# Reading a Greasy Patch with an Acidic Rim: A Minibinder Study Guide

How does a small protein hold on to a surface that is greasy in the middle and acidic around the edge? The target, a YolD-like family protein from Bacillus sp. EB01, poses this problem. A binder must cover the aromatic and aliphatic side chains without leaving polar groups unsatisfied, and must answer the negative charges nearby. No binding was measured here: both the structures and the effects described are computed by a structure prediction model.

Target sequence: MGIRDRGSLECRGFEEIEENILFAMEFAIPARIKIWDNRFFKECRGMIHRLDEINKVLYLETEEGRMIKITFSDIIEAFSEDT

Starting binder, a 94-residue minibinder: SARRALELLDRFHDRLDARVDRLEAAGRVKKAAFIRSHLARMRREGRRLIENGAADEIEEILAALEERLKSSGISGANELKIRMMRIARRLAAQ

The two are predicted to dock like this:
């Protein structure tokens, strides 16, 4: 299983992104996910609900309960919330 | 049955604590300390919901997660937290 960046070469930090996502899921830690939205960086916060490896998307539920669908290739950074 | 839900909650968190112990043994000491504090808060929230009317629902969730652990090894922590957040929002809206 892997979340890939946009090229044939490994982009810096793709393995760290996957590790951070799986870590957040294992211990139910909220995540911060920075994505590239064709023009801007956005940051999404919430609980990672699941990974869809077939469609290459991550589902994240915000504190308000809204489900956000994030394409793996748009993910620039992913961190579990420390503190 | 609140008693049964609390017993299942404690078993679930004992399994998570064992995973944290393995992190600590692997040298991730600061990370393990953070996770222990986080899981302790999650456990207190679970107890609060059980005591405030969600015992049967949480019991069913925990029983299902325990069966999944036996078959797959997946901890189920993110699902429990998500389900508890949904319960808490529902109770707050009443």

On the target, a helix presents Phe23 and Phe27, with Glu19, Asn20 and Glu26 close by. A loop follows with Ala28, Ile29 and Pro30. Strands add Met47, Ile48, His49 and Glu61, and the chain's end brings Ser80 to Thr83. The starting binder meets this surface with its helices 1, 2 and 4. Each mutant below is built on the incumbent, the best design so far, and compared with it.

## 1. Ile35 to Leu, His38 to Tyr, Arg89 to Lys

In the binder's helix 2, Ile35 packs on the target's Phe23 and Phe27, while the His38 side chain hydrogen-bonds to the backbone of Phe27 and Ala28. In helix 4, Arg89 forms a salt bridge with the target's Glu61 and a hydrogen bond to the backbone of Glu63. What happens when all three change to relatives of similar character?

Result: Predicted binding is reduced, and the starting design remains the incumbent. Leu35 still covers both phenylalanines, but Tyr38 keeps only the hydrogen bond to Ala28, and Lys89 is left with a faint contact to Glu63. The lost polar contacts may explain the drop, though the three mutations cannot be separated.

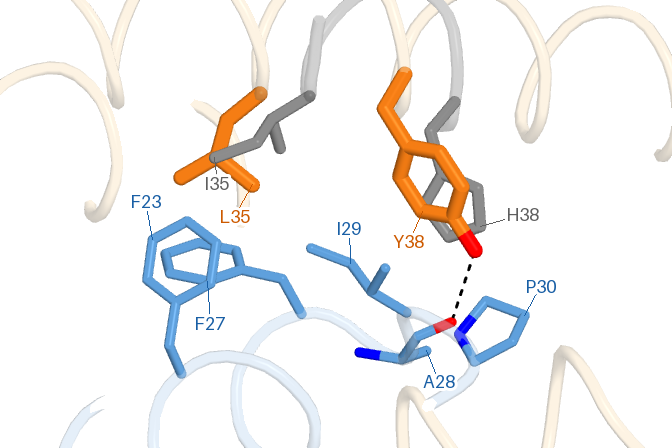
Close-up of His38 to Tyr and Ile35 to Leu with the target's Phe23, Phe27, Ala28, Ile29 and Pro30; the old side chains are gray, the new ones orange and the target's residues blue. Dashes in these pictures mark polar contacts in a single prediction; the description keeps to bonds found in a majority of the models.

## 2. Val20 to Met

Val20, in the binder's helix 1, packs on the target's Phe27. Methionine is longer and more flexible, but still greasy. Does more reach help against an aromatic ring?

Result: The modelled interface deteriorates, so the incumbent stays. Met20 still packs on Phe27, yet the binder's Leu23 loses its own contact with that ring, and Arg89 loses its hydrogen bond to the backbone of Glu63. A plausible reading is that the longer side chain crowds its neighbours.

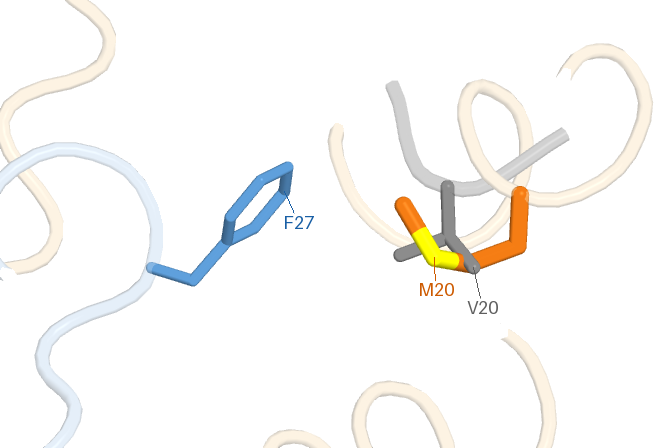
Close-up of Val20 to Met beside the target's Phe27.

## 3. Leu23 to Ala, His38 to Phe, Arg41 to His

The binder's Leu23 packs on the target's Phe23 and Phe27. His38 hydrogen-bonds to the backbone of Phe27 and Ala28 and touches Ala28 and Ile29. Arg41 makes only a marginal contact with Thr83. What is the combined effect of a smaller residue at 23, a non-polar ring at 38 and a shorter side chain at 41?

Result: Predicted affinity falls by a large margin, and the incumbent is kept. The model does not settle on a reliable placement for this mutant, so no new contacts can be read from it. Lost greasy surface at 23 and lost polarity at 38 are both reasonable suspects, but this mutant cannot tell them apart.

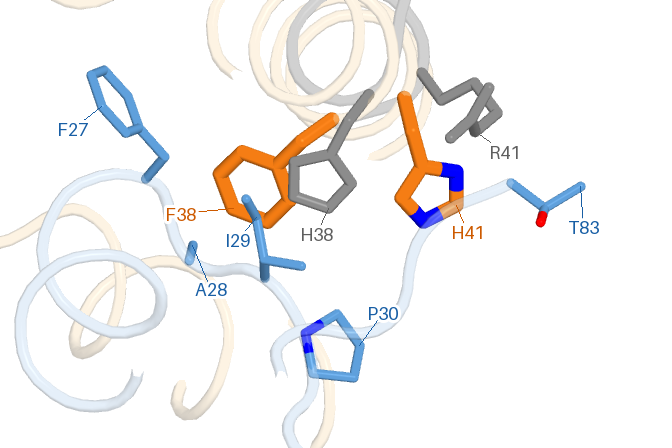
Close-up of His38 to Phe and Arg41 to His, with the mutant laid onto the earlier design's pose, near the target's Phe27, Ala28, Ile29, Pro30 and Thr83.

## 4. Phe34 to Gln

Phe34, in the binder's helix 2, packs on the target's Ile29, Asp82 and Thr83, a mixed setting of one greasy residue and two polar ones. Would a polar side chain serve as well as the aromatic ring?

Result: Predicted binding is essentially unchanged, and the incumbent stays in place. Gln34 has only light contact with Asp82 and Thr83 and no longer packs on Ile29. The ring's contacts therefore seem to contribute little here.

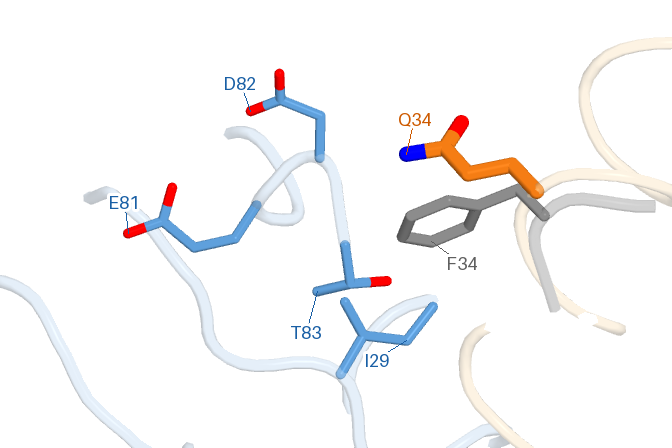
Close-up of Phe34 to Gln with the target's Ile29, Glu81, Asp82 and Thr83.

## 5. Phe34 to Tyr

The same Phe34, touching the target's Ile29, Asp82 and Thr83, can instead keep its ring and gain a hydroxyl. Does a ring with a polar tip suit this mixed setting better?

Result: No real change is predicted, and the incumbent is retained. Tyr34 packs on Asp82 alone, while the binder's His38 loses its packing on Ala28 and Asn78 its hydrogen bond to the backbone of His49. Why these losses cost nothing is not evident from the contacts.

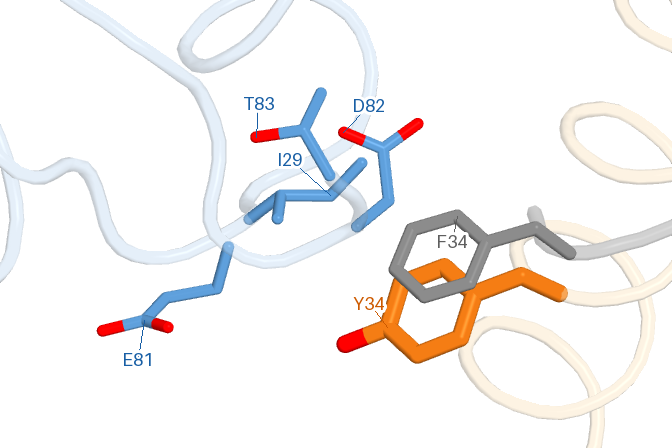
Close-up of Phe34 to Tyr with the target's Ile29, Glu81, Asp82 and Thr83.

## 6. Phe34 to Gln, Ile35 to Ala, Ser37 to Asp

Three mutations fall close together in the binder's helix 2. Phe34 packs on the target's Ile29, Asp82 and Thr83, Ile35 packs on Phe23 and Phe27, and Ser37 has no steady contact with the target. Can this stretch trade bulk for polarity?

Result: The mutant is predicted to improve binding and becomes the incumbent. The Gln34 side chain now hydrogen-bonds to the backbone of Ser80 and Glu81, Ala35 still touches both phenylalanines, and Asp37 hydrogen-bonds to Thr83. Elsewhere, the binder's Arg28 and Lys31 form salt bridges with the target's Glu19, while His38 gives up its hydrogen bonds to Phe27 and Ala28. The new polar contacts probably outweigh the lost ones. Phe34 to Gln made no difference alone, so it does not account for the gain by itself, but the shares of the three remain unknown.

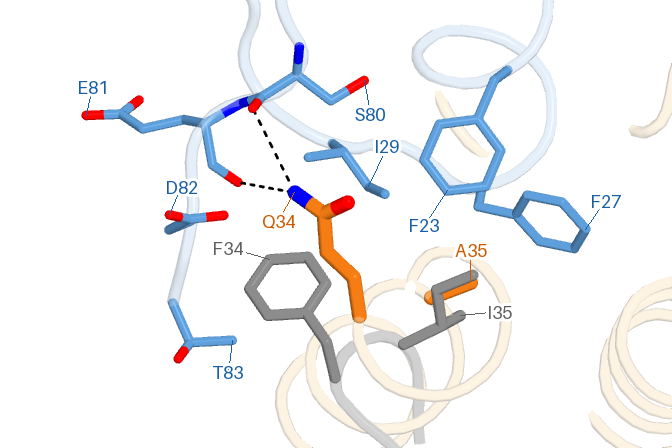
Close-up of Phe34 to Gln and Ile35 to Ala with the target's Phe23, Phe27, Ile29, Ser80, Glu81, Asp82 and Thr83.

## 7. Leu69 to Glu

Leu69 sits in the binder's helix 3 and has no steady contact with the target. Can swapping a greasy residue for a charged one matter at such a position?

Result: Predicted binding is improved, and this mutant takes over as the incumbent. Glu69 does not touch the target either, so the contacts do not explain the gain. Any effect would have to be indirect.

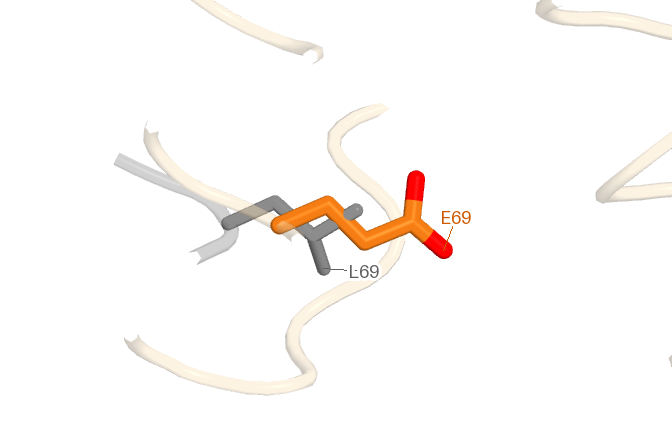
Close-up of Leu69 to Glu, where no target residue is close enough to be drawn.

## 8. Leu23 to Ala

The binder's Leu23 packs on the target's Phe23 and Phe27. Here it is shortened to alanine with nothing else altered. How much does this one greasy side chain matter?

Result: The mutation is expected to reduce affinity, so the incumbent holds. Ala23 keeps only slight contact with Phe23 and none with Phe27. New contacts by Arg28 and Gln34 do not make up for it. The likely cause is simply less greasy surface against the two aromatic rings.

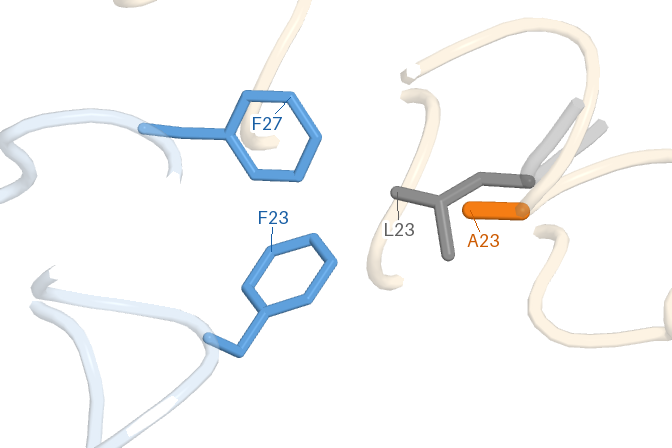
Close-up of Leu23 to Ala with the target's Phe23 and Phe27.

## 9. Gln34 to Phe, Glu67 to Ala, Lys81 to Tyr

In the incumbent, Gln34 packs on the target's Ile29 and hydrogen-bonds to the backbone of Ser80 and Glu81. Lys81, in helix 4, packs on Ala28 and Met47 and hydrogen-bonds to the backbone of Ala28. Glu67, in helix 3, has no steady target contact. Is a more aromatic, less charged binder favored?

Result: Predicted affinity falls, and the incumbent is unchanged. Phe34 packs on Ile29, Glu81 and Asp82, and Tyr81 still packs on Ala28 and Met47, but the hydrogen bonds made by the old side chains at both positions are gone. That loss may outweigh the added ring contact, although the mutations were not tested apart.

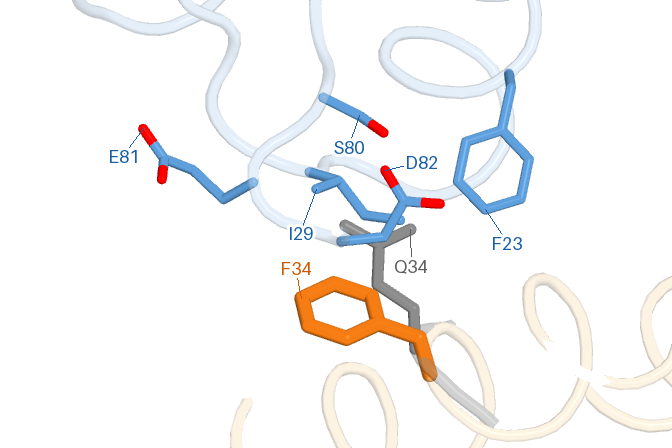
Close-up of Gln34 to Phe with the target's Phe23, Ile29, Ser80, Glu81 and Asp82.

## 10. Ser75 to Gly

Ser75 lies in a loop of the binder, where its side chain hydrogen-bonds to the backbone of the target's Glu26. Glycine has no side chain to do this. Is the hydrogen bond essential?

Result: Predicted binding stays about the same, and the incumbent is kept. Gly75 has no steady contact with the target, so this hydrogen bond appears to add little on balance.

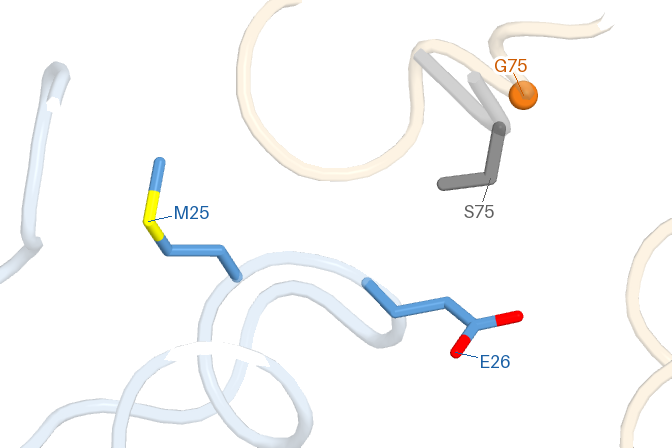
Close-up of Ser75 to Gly with the target's Met25 and Glu26.

## 11. Ala35 to Met

Ala35 is small, yet it touches the target's Phe23 and Phe27. Would a long, greasy side chain make better use of the same spot?

Result: The modelled interface deteriorates sharply, and the incumbent stays. Met35 reaches Phe23, Phe27 and also Ile29, but the binder's Gln34 loses its hydrogen bonds to the backbone of Ser80 and Glu81, and Lys31 loses the one to Asn20. Extra bulk probably disturbs the polar contacts around it.

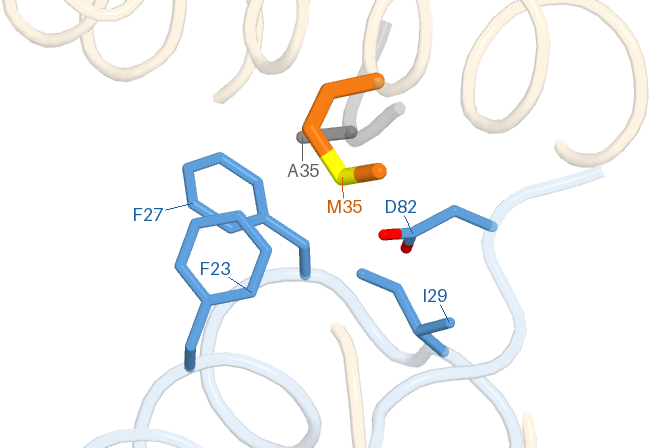
Close-up of Ala35 to Met with the target's Phe23, Phe27, Ile29 and Asp82.

## 12. Val20 to Thr

Val20 packs on the target's Phe27. Threonine is close to valine in size, but carries a hydroxyl. Does that polarity matter?

Result: The mutation is predicted to impair binding, so the incumbent remains. Thr20 still packs on Phe27, and two hydrogen bonds appear elsewhere, from Gln34 to Ser80 and from Asn78 to the backbone of His49. A polar group against a greasy ring is the likeliest drawback.

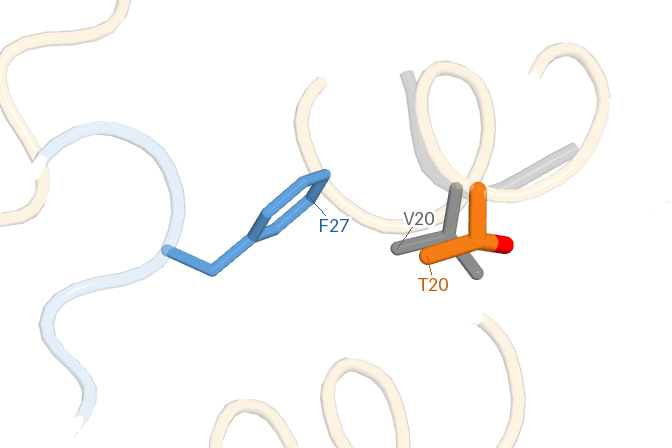
Close-up of Val20 to Thr beside the target's Phe27.

## 13. Lys31 to Glu, Arg86 to Met, Arg89 to Gln

Three positively charged binder residues change at once. Lys31 packs on the target's Phe23 and hydrogen-bonds to Asn20, while Arg86 and Arg89 both form salt bridges with Glu61. How much does the binder rely on positive charge?

Result: Predicted binding is reduced, and the incumbent stands. Glu31 still packs on Phe23 but loses the hydrogen bond, and neither Met86 nor Gln89 keeps a steady contact. Removing positive charge beside an acidic rim is a sensible explanation for the set, not for any one member.

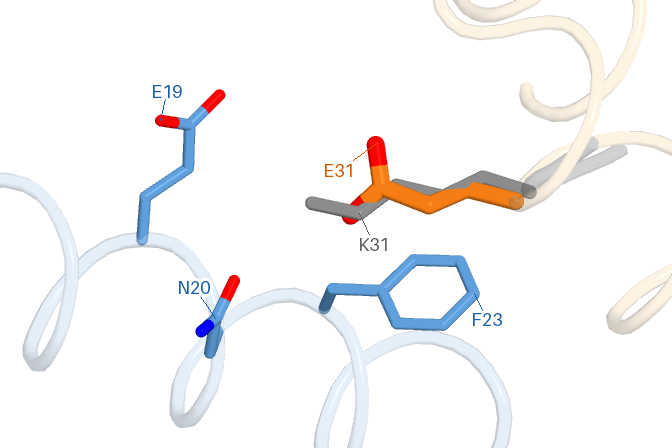
Close-up of Lys31 to Glu with the target's Glu19, Asn20 and Phe23.

## 14. Lys31 to Arg

Lys31 again, with its hydrogen bond to the target's Asn20 and its packing on Phe23. This time the positive charge is kept and only the shape of the side chain changes. Does the kind of positive residue matter?

Result: The model sees no meaningful difference, so the incumbent is retained. Arg31 makes the same contacts with Asn20 and Phe23, which fits two long, positively charged side chains being interchangeable here.

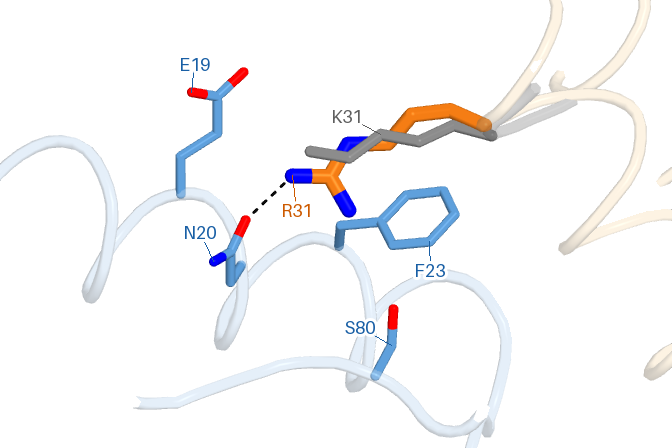
Close-up of Lys31 to Arg with the target's Glu19, Asn20, Phe23 and Ser80.

## 15. Asn78 to Ser

Asn78, in the binder's helix 4, packs on the target's Met25, and its side chain hydrogen-bonds to the backbone of Ile48. Can a smaller polar residue do the same work?

Result: Predicted affinity rises, and the mutant becomes the incumbent. Ser78 keeps both contacts and adds a backbone-to-backbone hydrogen bond with Met25. Nearby, the binder's Glu79 gains a hydrogen bond to His49, while Lys81 loses the one to Ala28. The smaller side chain may allow a closer fit while staying polar.

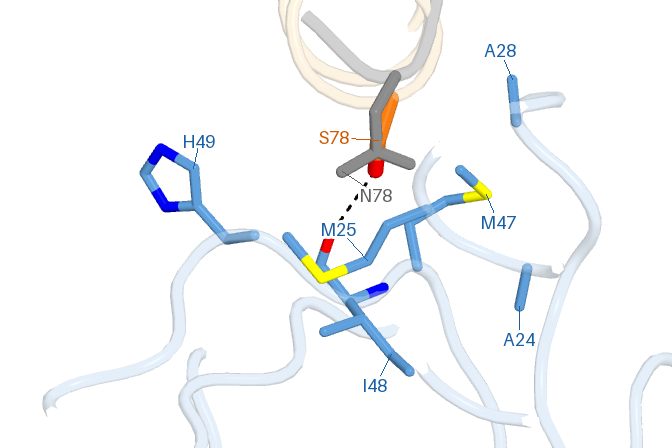
Close-up of Asn78 to Ser with the target's Ala24, Met25, Ala28, Met47, Ile48 and His49.

## 16. Ile82 to Tyr

Ile82, in helix 4, packs on the target's Met47 and His49. Tyrosine offers a larger surface and a hydroxyl. Is it a better partner for this strand?

Result: A large loss of predicted affinity follows, and the incumbent stays. Tyr82 packs on His49 and Glu61 but no longer on Met47, and Ser78 loses its backbone hydrogen bond with Met25. The bulkier, more polar side chain probably fits poorly where a compact greasy one sat.

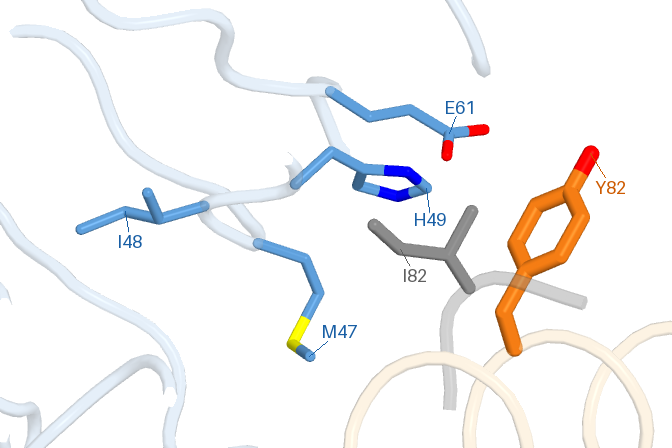
Close-up of Ile82 to Tyr with the target's Met47, Ile48, His49 and Glu61.

## 17. Lys31 to Trp

Lys31 hydrogen-bonds to the target's Asn20 and packs on Phe23. Tryptophan gives up the charge for a broad aromatic surface. Is that a good exchange next to a phenylalanine?

Result: The mutation is expected to reduce affinity, and the incumbent is kept. Trp31 packs on Glu19, Asn20 and Phe23, but the hydrogen bond to Asn20 is lost, as are those from Gln34 to Glu81 and from Ser78 to Met25. Greater contact does not seem to repay the lost charge and polar contacts.

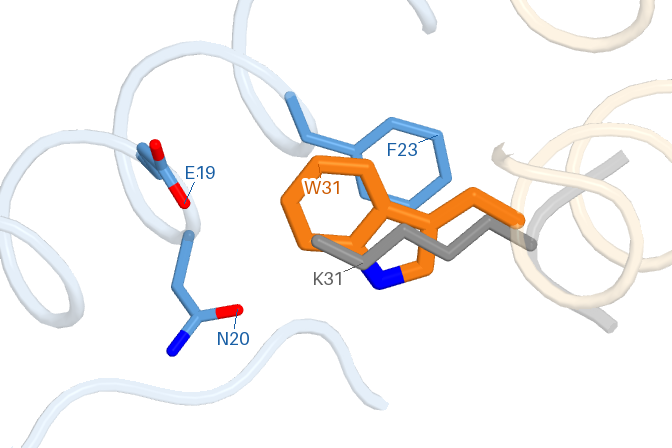
Close-up of Lys31 to Trp with the target's Glu19, Asn20 and Phe23.

## 18. Ala35 to Gly, Leu39 to Met, Ala77 to Ser

Ala35 packs on the target's Phe23 and Phe27, Leu39 on Phe27, and Ala77 on Phe27 and Ala28. All three touch the greasy centre. How much can they vary together?

Result: Predicted binding is greatly reduced, and the incumbent stays. Gly35 retains only weak contact with the two phenylalanines, and Met39 has no steady contact. Ser77 keeps its packing and adds a hydrogen bond to the backbone of Glu26. Thinner cover over the aromatic rings is a likely cause, but blame cannot be assigned to one mutation.

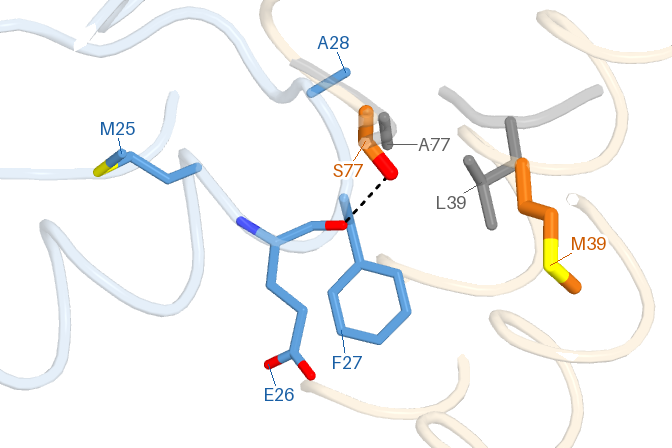
Close-up of Ala77 to Ser and Leu39 to Met with the target's Met25, Glu26, Phe27 and Ala28.

## The best design

The best design overall is the Asn78 to Ser mutant, which also carries Phe34 to Gln, Ile35 to Ala, Ser37 to Asp and Leu69 to Glu. Its predicted binding is far better than that of the starting design, and its interface is modelled with confidence.

Best binder: SARRALELLDRFHDRLDARVDRLEAAGRVKKAAQARDHLARMRREGRRLIENGAADEIEEILAALEEREKSSGISGASELKIRMMRIARRLAAQ

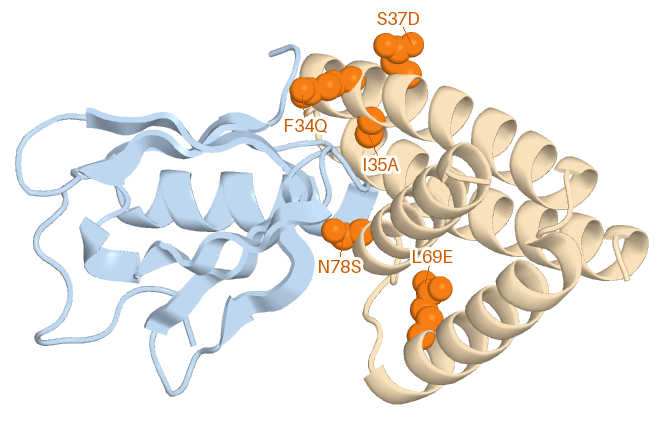
The whole final complex, with the target in pale blue, the binder in pale orange and the side chains that differ from the start as orange spheres.

## What this target wants from a binder

The predictions favor compact, greasy side chains over the target's Phe23 and Phe27. At binder position 20, valine is preferred to both methionine and threonine, and at 23 leucine is clearly preferred to alanine. Position 35 favors alanine over methionine in the improved design. Glycine there appeared only in a losing combination, so its own cost is uncertain. Facing Met47 and His49, isoleucine at 82 is strongly favored over tyrosine.

Around the greasy centre, the predictions favor positive charge. Position 31, near Glu19 and Asn20, accepts lysine or arginine but not tryptophan. Glutamate there also lost, though alongside other mutations. Arginines at 86 and 89 pair with Glu61, and replacements fared worse only in combinations, so their individual value is likely but unproven.

Small polar residues can also serve well. Serine at 78 is favored over asparagine beside Met25 and Ile48. Position 34 looks tolerant: phenylalanine, glutamine and tyrosine scored alike in the starting design, and glutamine's hydrogen bonds to Ser80 and Glu81 appeared only in company with other changes. The serine at 75 seems dispensable.

What to avoid, then, is bulk added merely to gain contact, polarity pressed against Phe27, and the loss of positive charge at the acidic rim. The gain from glutamate at 69, far from the target, is a reminder that contacts do not explain every prediction.